Client: The target is shikimate kinase: MKKIIIIGCPGSGKSTLARRLARLTKLSLFHLDMMNWQVDKTTVATEVFIERQMQVLSQDTWIIDGNYGSTLDLRIKACDTIVFLDYPLDICLEGVKNRIGKVRPDMPWIEESLDQEFVEFIKGFSQTSRPKILNFMKLYPKKTWYQFKSREETELFLKTIKKSFKS

The starting nanobody, numbered sequentially like the target, is: EVQLLESGGGEVQPGGSLRLSCAASGFTSRNPLLSWYRQAPGKQREWVSVITDDGTTKYAESVKGRFTISRDNAKNTLYLQMSSLRAEDTAVYYCARELILPDSDPKFSWGQGTLVTVKP

This is the structural model for those sequences.
Amino acid sequence: MKKIIIIGCPGSGKSTLARRLARLTKLSLFHLDMMNWQVDKTTVATEVFIERQMQVLSQDTWIIDGNYGSTLDLRIKACDTIVFLDYPLDICLEGVKNRIGKVRPDMPWIEESLDQEFVEFIKGFSQTSRPKILNFMKLYPKKTWYQFKSREETELFLKTIKKSFKS
Amino acid sequence: EVQLLESGGGEVQPGGSLRLSCAASGFTSRNPLLSWYRQAPGKQREWVSVITDDGTTKYAESVKGRFTISRDNAKNTLYLQMSSLRAEDTAVYYCARELILPDSDPKFSWGQGTLVTVKP
Repeated sequence: MKKIIIIGCPGSGKSTLARRLARLTKLSLFHLDMMNWQVDKTTVATEVFIERQMQVLSQDTWIIDGNYGSTLDLRIKACDTIVFLDYPLDICLEGVKNRIGKVRPDMPWIEESLDQEFVEFIKGFSQTSRPKILNFMKLYPKKTWYQFKSREETELFLKTIKKSFKS
Repeated sequence: EVQLLESGGGEVQPGGSLRLSCAASGFTSRNPLLSWYRQAPGKQREWVSVITDDGTTKYAESVKGRFTISRDNAKNTLYLQMSSLRAEDTAVYYCARELILPDSDPKFSWGQGTLVTVKP
């Protein structure tokens, strides 16, 4: 695996997994939120965000974490491996709550409070984003897909990767 | 439900001025991102200006120095002061609330639009 995307509901721990994989694999890590957001809590133009993604996708190896469904097909076409953190809603909501007020390497600003509209987006993930991801899985069956339904499955995967890189 | 109602459009001569207003309601977030967009006949809707809840403003290059975005939080009203108007500014102007969340595409709520016509 050389070109990995990590997707899943906000709060599922995509960025934490991405950093752990980057340490194990020595692949360069890119966070989509860092490409799209600025410190003043504005976003770059859509064309700039797409261009930044294309610059990363042109590299030989990478890990990219983030959803941003409107550009997911660009990343899936370019990747060899997809890791989908497909956790229950309450796991994801707890994860979002636990990051409030914290500095994060995957975001240029601090979430000061739990935004109710963000909570509604997360509650709707299973009916909006998840079906689109599953449809991409049908469209790109030759890619390597990892769909984890629990943190335990994700930890077992990381243990397997760690053993592979200790030689 | 987010509701956005534009007003203040009309006809104006080149070099003239107009002030657009947008009455906004139905936010559940304390930090709405409010924008103006415009759509000329036969063209794609294009971004004009944005204002953040802390008052940071940004403008499209085509309107910089001529248009000023502002907001009155007490009245929940967004404004666009347009001056030095040109024929190419003729468009339907839309007030938009951009729901910009971490890790997701923006979700827009739109007003019905208000027509600005710059006539010779």

Consultant: All structures and binding effects here are predicted, not measured.

Client: Take S104G+D105E. Binder Ser104 touches target Phe121, and binder Asp105 contacts the target's Tyr68–Ser70 loop.

Consultant: It ranks level with the start, which remains the baseline. Gly104 only grazes Phe121, while Glu105 keeps the hydrogen bonds to target Gly69 and Ser70, suggesting a longer acid fits.

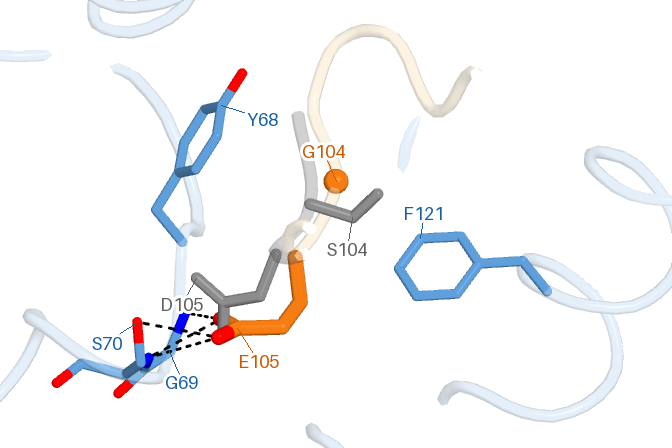
S104G+D105E near target Tyr68, Ser70 and Phe121, with old side chains gray, new ones orange and target residues blue. Throughout, dashed lines are the polar contacts of just the one model drawn; the discussion ignores those that don't recur across predictions.

Client: What about L101E+D105M? Binder Leu101 rests against target Phe118 and Phe121, and Asp105 bonds to that loop.

Consultant: It ranks far lower, with no reliable binding arrangement. Placing a charge against aromatic rings could be costly, as could losing Asp105's hydrogen bonds.

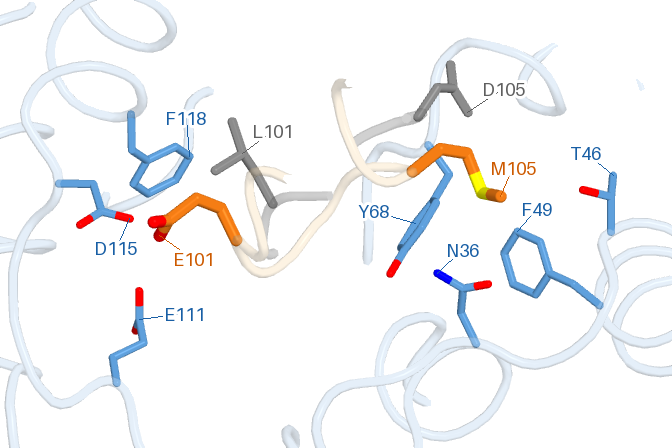
L101E+D105M with target Tyr68 and Phe118.

Client: And D54E+L101I? Binder Asp54 has no consistent partner, while Leu101 meets those two phenylalanines.

Consultant: The modelled interaction gets stronger, and this becomes the baseline. Ile101 keeps both partners and Glu54 still has none. Binder Leu33 now reaches target Thr42, and binder Ile100 target Trp109. Isoleucine's branching may seat CDR3 better, though neither edit is tested alone.

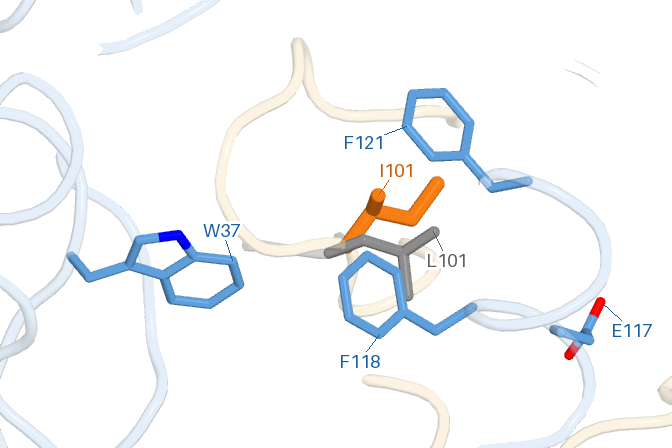
L101I beside target Phe118 and Phe121.

Client: In E98D+D103L, binder Glu98 starts out grazing target Thr43. Binder Asp103 forms a salt bridge with target Lys14 and hydrogen bonds with target Asn67 and Asp33.

Consultant: This scores far below the baseline and cannot be placed confidently. Leucine cannot replace the carboxylate's polar bonds, which is the likeliest cause.

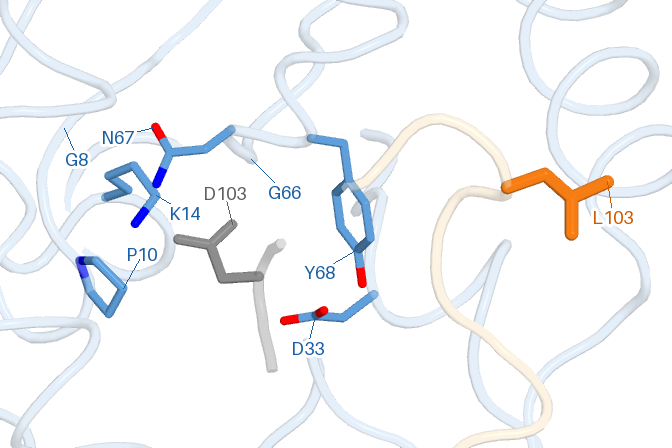
D103L laid onto the earlier design's pose, near target Lys14, Asp33 and Asn67.

Client: How does I100L+P102I fare? Binder Ile100 touches target Trp37 and Trp109; binder Pro102 touches target Met107, Trp109 and Phe118.

Consultant: It is predicted to be harmless, but isn't kept. Leu100 trades Trp37 for target Asp115, while Ile102 adds target Trp37 and Glu111. This largely hydrophobic patch seems to accept several shapes.

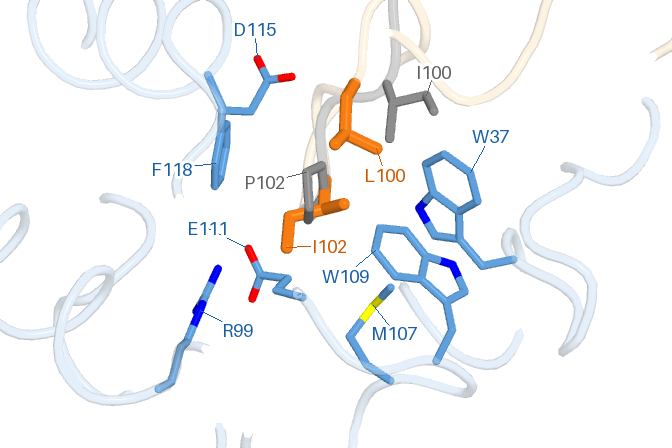
I100L+P102I among target Trp37, Met107, Trp109 and Phe118.

Client: Consider T28V+I101P. Binder Thr28 brushes target Glu117, and Ile101 lies against the target's phenylalanine pair.

Consultant: The candidate ranks lower. Val28 and Pro101 keep those partners, but binder Ile100 loses target Trp109. Despite new contacts elsewhere, proline may constrain the loop unfavorably.

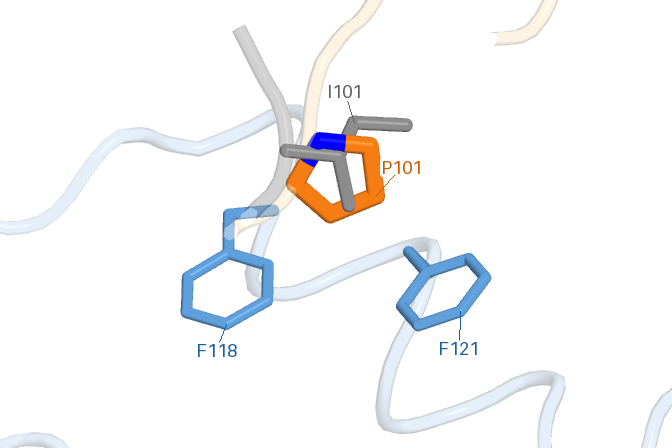
I101P beside target Phe118 and Phe121.

Client: What of S104M+D105W, replacing the binder's contacts with target Phe121 and the Tyr68–Ser70 loop?

Consultant: The modelled interaction gets much weaker. Both residues reach further, Met104 to target Pro10 and Phe125, Trp105 to target Thr46 and Phe49, while binder Leu33 loses target Thr42. The added bulk may shift the binder out of position.

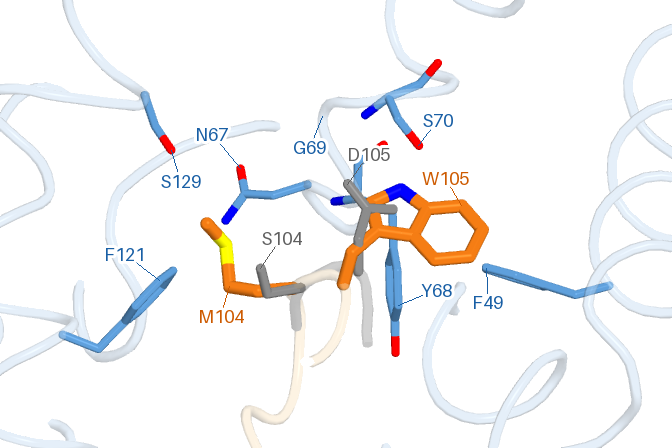
S104M+D105W near target Phe49, Tyr68, Ser70 and Phe121.

Client: And L33W+K58Q? Binder Leu33 and Lys58 both touch target Thr42, and Lys58 forms a salt bridge with target Asp40.

Consultant: That pair is predicted to be very harmful, leaving no dependable pose. Glutamine removes the charge and tryptophan may crowd Thr42; either could be responsible.

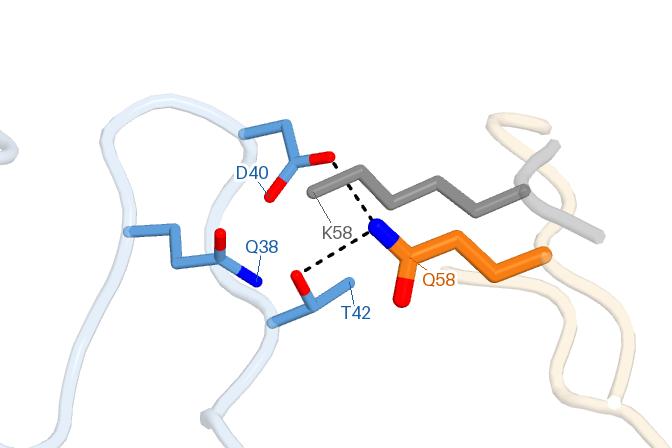
K58Q with target Gln38, Asp40 and Thr42.

Client: Take T52P+E98R. Binder Thr52 lightly touches target Asp40 and Thr42, as binder Glu98 does target Thr43.

Consultant: The ranking is about unchanged, so the baseline stays. Pro52 settles against Thr42 and Arg98 hydrogen-bonds to Thr43, but these contacts bring no evident gain.

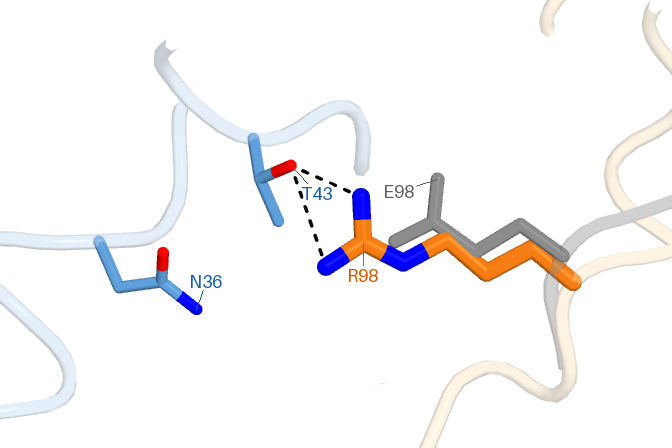
E98R near target Asn36 and Thr43.

Client: How about I101G+P102W? Binder Ile101 meets target Phe118 and Phe121, and Pro102 meets target Met107, Trp109 and Phe118.

Consultant: It scores below the baseline. Gly101 retains only a glancing contact with Phe118. Trp102 gains target Val96, Arg99 and Glu111 but leaves Trp109. Lost packing at 101 may outweigh anything tryptophan offers.

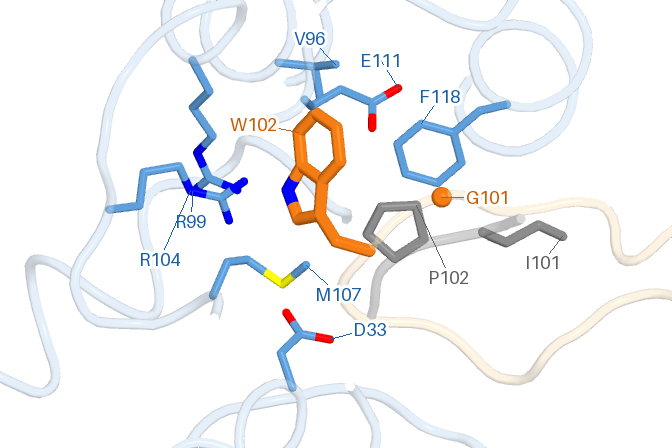
I101G+P102W among target Val96, Arg99, Met107 and Phe118.

Client: D103W+D105H replaces the binder acids facing target Lys14, Asn67 and Ser70. What happens?

Consultant: It ranks far lower. No trustworthy placement emerges, plausibly because both polar anchors disappear together.

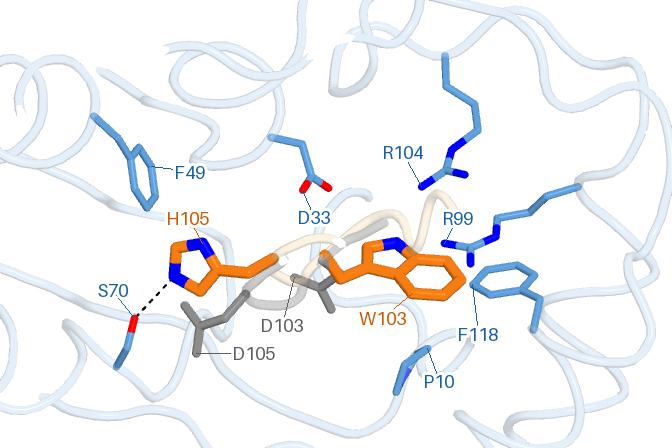
D103W+D105H with target Pro10, Asp33, Phe49 and Ser70.

Client: And T56V+I100R? Binder Thr56 skims target Asp40, while Ile100 contacts target Trp37 and Trp109.

Consultant: It roughly ties with the baseline, which stands. Val56 rests against Asp40. Arg100 keeps Trp37, loses Trp109 and approaches the like charge of target Lys41. Its long carbon chain may partly substitute for isoleucine.

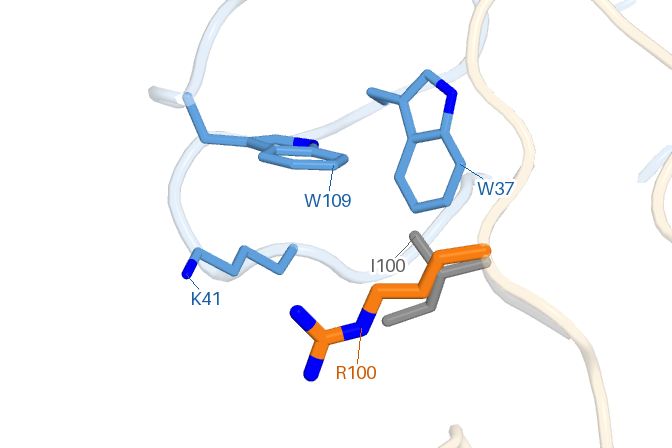
I100R near target Trp37, Lys41 and Trp109.

Client: Consider L99K+I101F. Binder Leu99 leans on target Glu117, and Ile101 on the phenylalanine pair.

Consultant: The modelled interaction gets weaker. Lys99 gains a salt bridge to target Asp115 and Phe101 adds Glu117, but the binder's Leu33 and Ile100 lose target Thr42 and Trp109, respectively. Those contacts arrived alongside Ile101, so the larger ring may undo that fit.

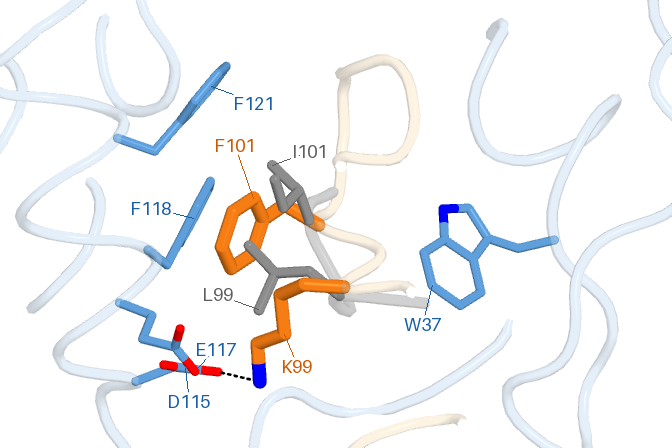
L99K+I101F beside target Asp115, Glu117, Phe118 and Phe121.

Client: What about L33Y+D103V? Binder Leu33 touches target Thr42, and binder Asp103 bonds to target Lys14 and Asn67.

Consultant: It scores far below the baseline, and its placement is uncertain. Losing Asp103 is again the suspect, though an aromatic at binder position 33 may also hurt.

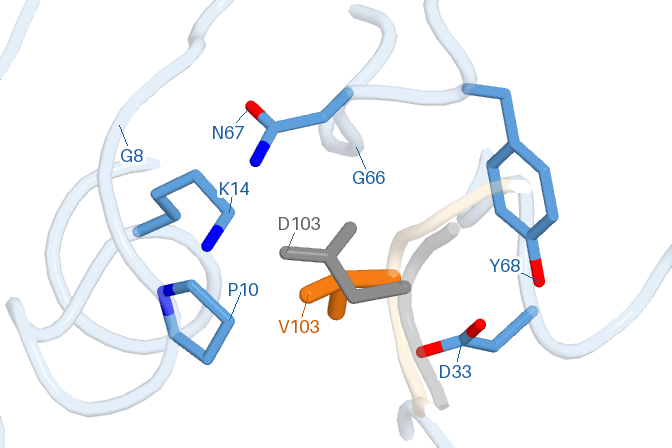
D103V with target Lys14, Asp33 and Asn67.

Client: Take S29T+I100V. Binder Ser29 hydrogen-bonds to target Asp115, and Ile100 touches the two target tryptophans.

Consultant: These edits are predicted to be harmless, and aren't carried forward. Both preserve their contacts, as might be expected of such similar side chains.

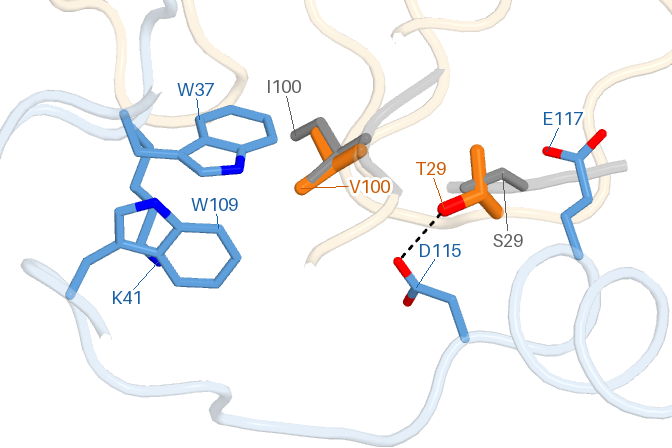
S29T+I100V near target Trp37, Trp109 and Asp115.

Client: And K58R+S104A? Binder Lys58 engages target Asp40 and Thr42; Ser104 touches target Phe121.

Consultant: It ranks about the same, leaving the baseline in place. Arg58 keeps the salt bridge and hydrogen-bonds to target Gln38 instead of Thr42, while Ala104 still meets Phe121. Positive charge at 58 and small size at 104 appear sufficient.

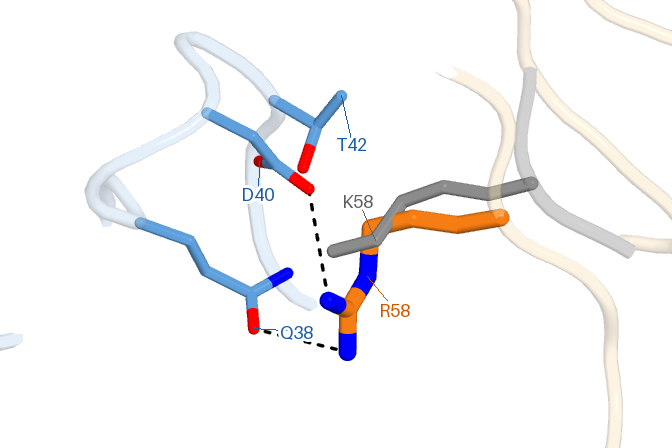
K58R beside target Gln38, Asp40 and Thr42.

Client: How does E98Q+P102F fare? Binder Glu98 grazes target Thr43, and Pro102 sits against target Met107, Trp109 and Phe118.

Consultant: It ranks higher and becomes the baseline. Gln98 hydrogen-bonds to Thr43, and Phe102 adds target Trp37 and Glu111 to proline's partners. The ring may fill this patch better. However, Arg98 and Ile102 reach the same partners in candidates that merely tie, so contacts alone don't explain the gain or assign the credit.

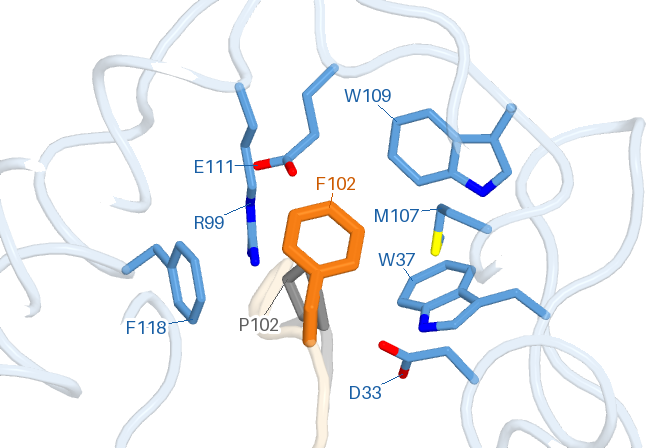
P102F among target Trp37, Met107, Trp109, Glu111 and Phe118.

Client: Which design is best overall?

Consultant: The one carrying D54E+E98Q+L101I+P102F. It ranks far above the start, with moderate confidence in its predicted interface: EVQLLESGGGEVQPGGSLRLSCAASGFTSRNPLLSWYRQAPGKQREWVSVITDEGTTKYAESVKGRFTISRDNAKNTLYLQMSSLRAEDTAVYYCARQLIIFDSDPKFSWGQGTLVTVKP

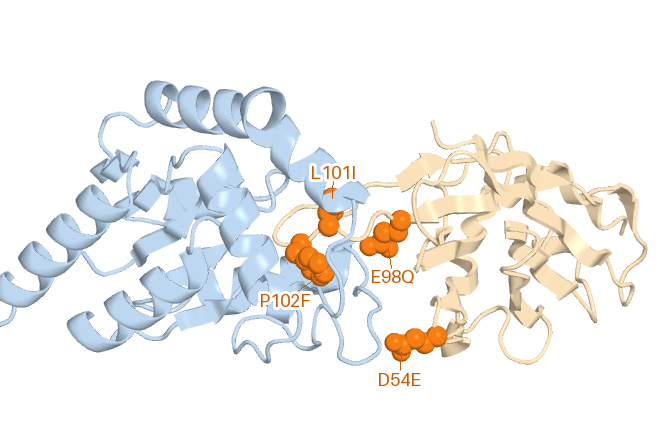
The final complex, with the target pale blue, the binder pale orange and side chains that differ from the start as orange spheres.

Client: What does this target want from a binder?

Consultant: The predictions favor a CDR3 with hydrophobic packing beside acidic anchors. Binder Ile101 meets target Phe118 and Phe121, and binder Phe102 covers target Trp37, Met107 and Trp109, while position 100 is more forgiving. Binder Asp103 pairs with target Lys14 and Asn67, position 104 stays small, and an acid at 105 bonds to target Gly69 and Ser70.

Around that core, the final model pairs binder Lys58, Arg97 and Glu54 with the opposite charges of target Asp40, Glu117 and Lys41, and binder Gln98 with target Thr43.

The predictions disfavor replacing binder Asp103, bulky residues at 104 and 105, and glutamate, glycine, proline or phenylalanine at 101. Aromatics at binder position 33 and losing the charge at 58 also look risky. Because every edit comes paired with another, each of these preferences remains an inference.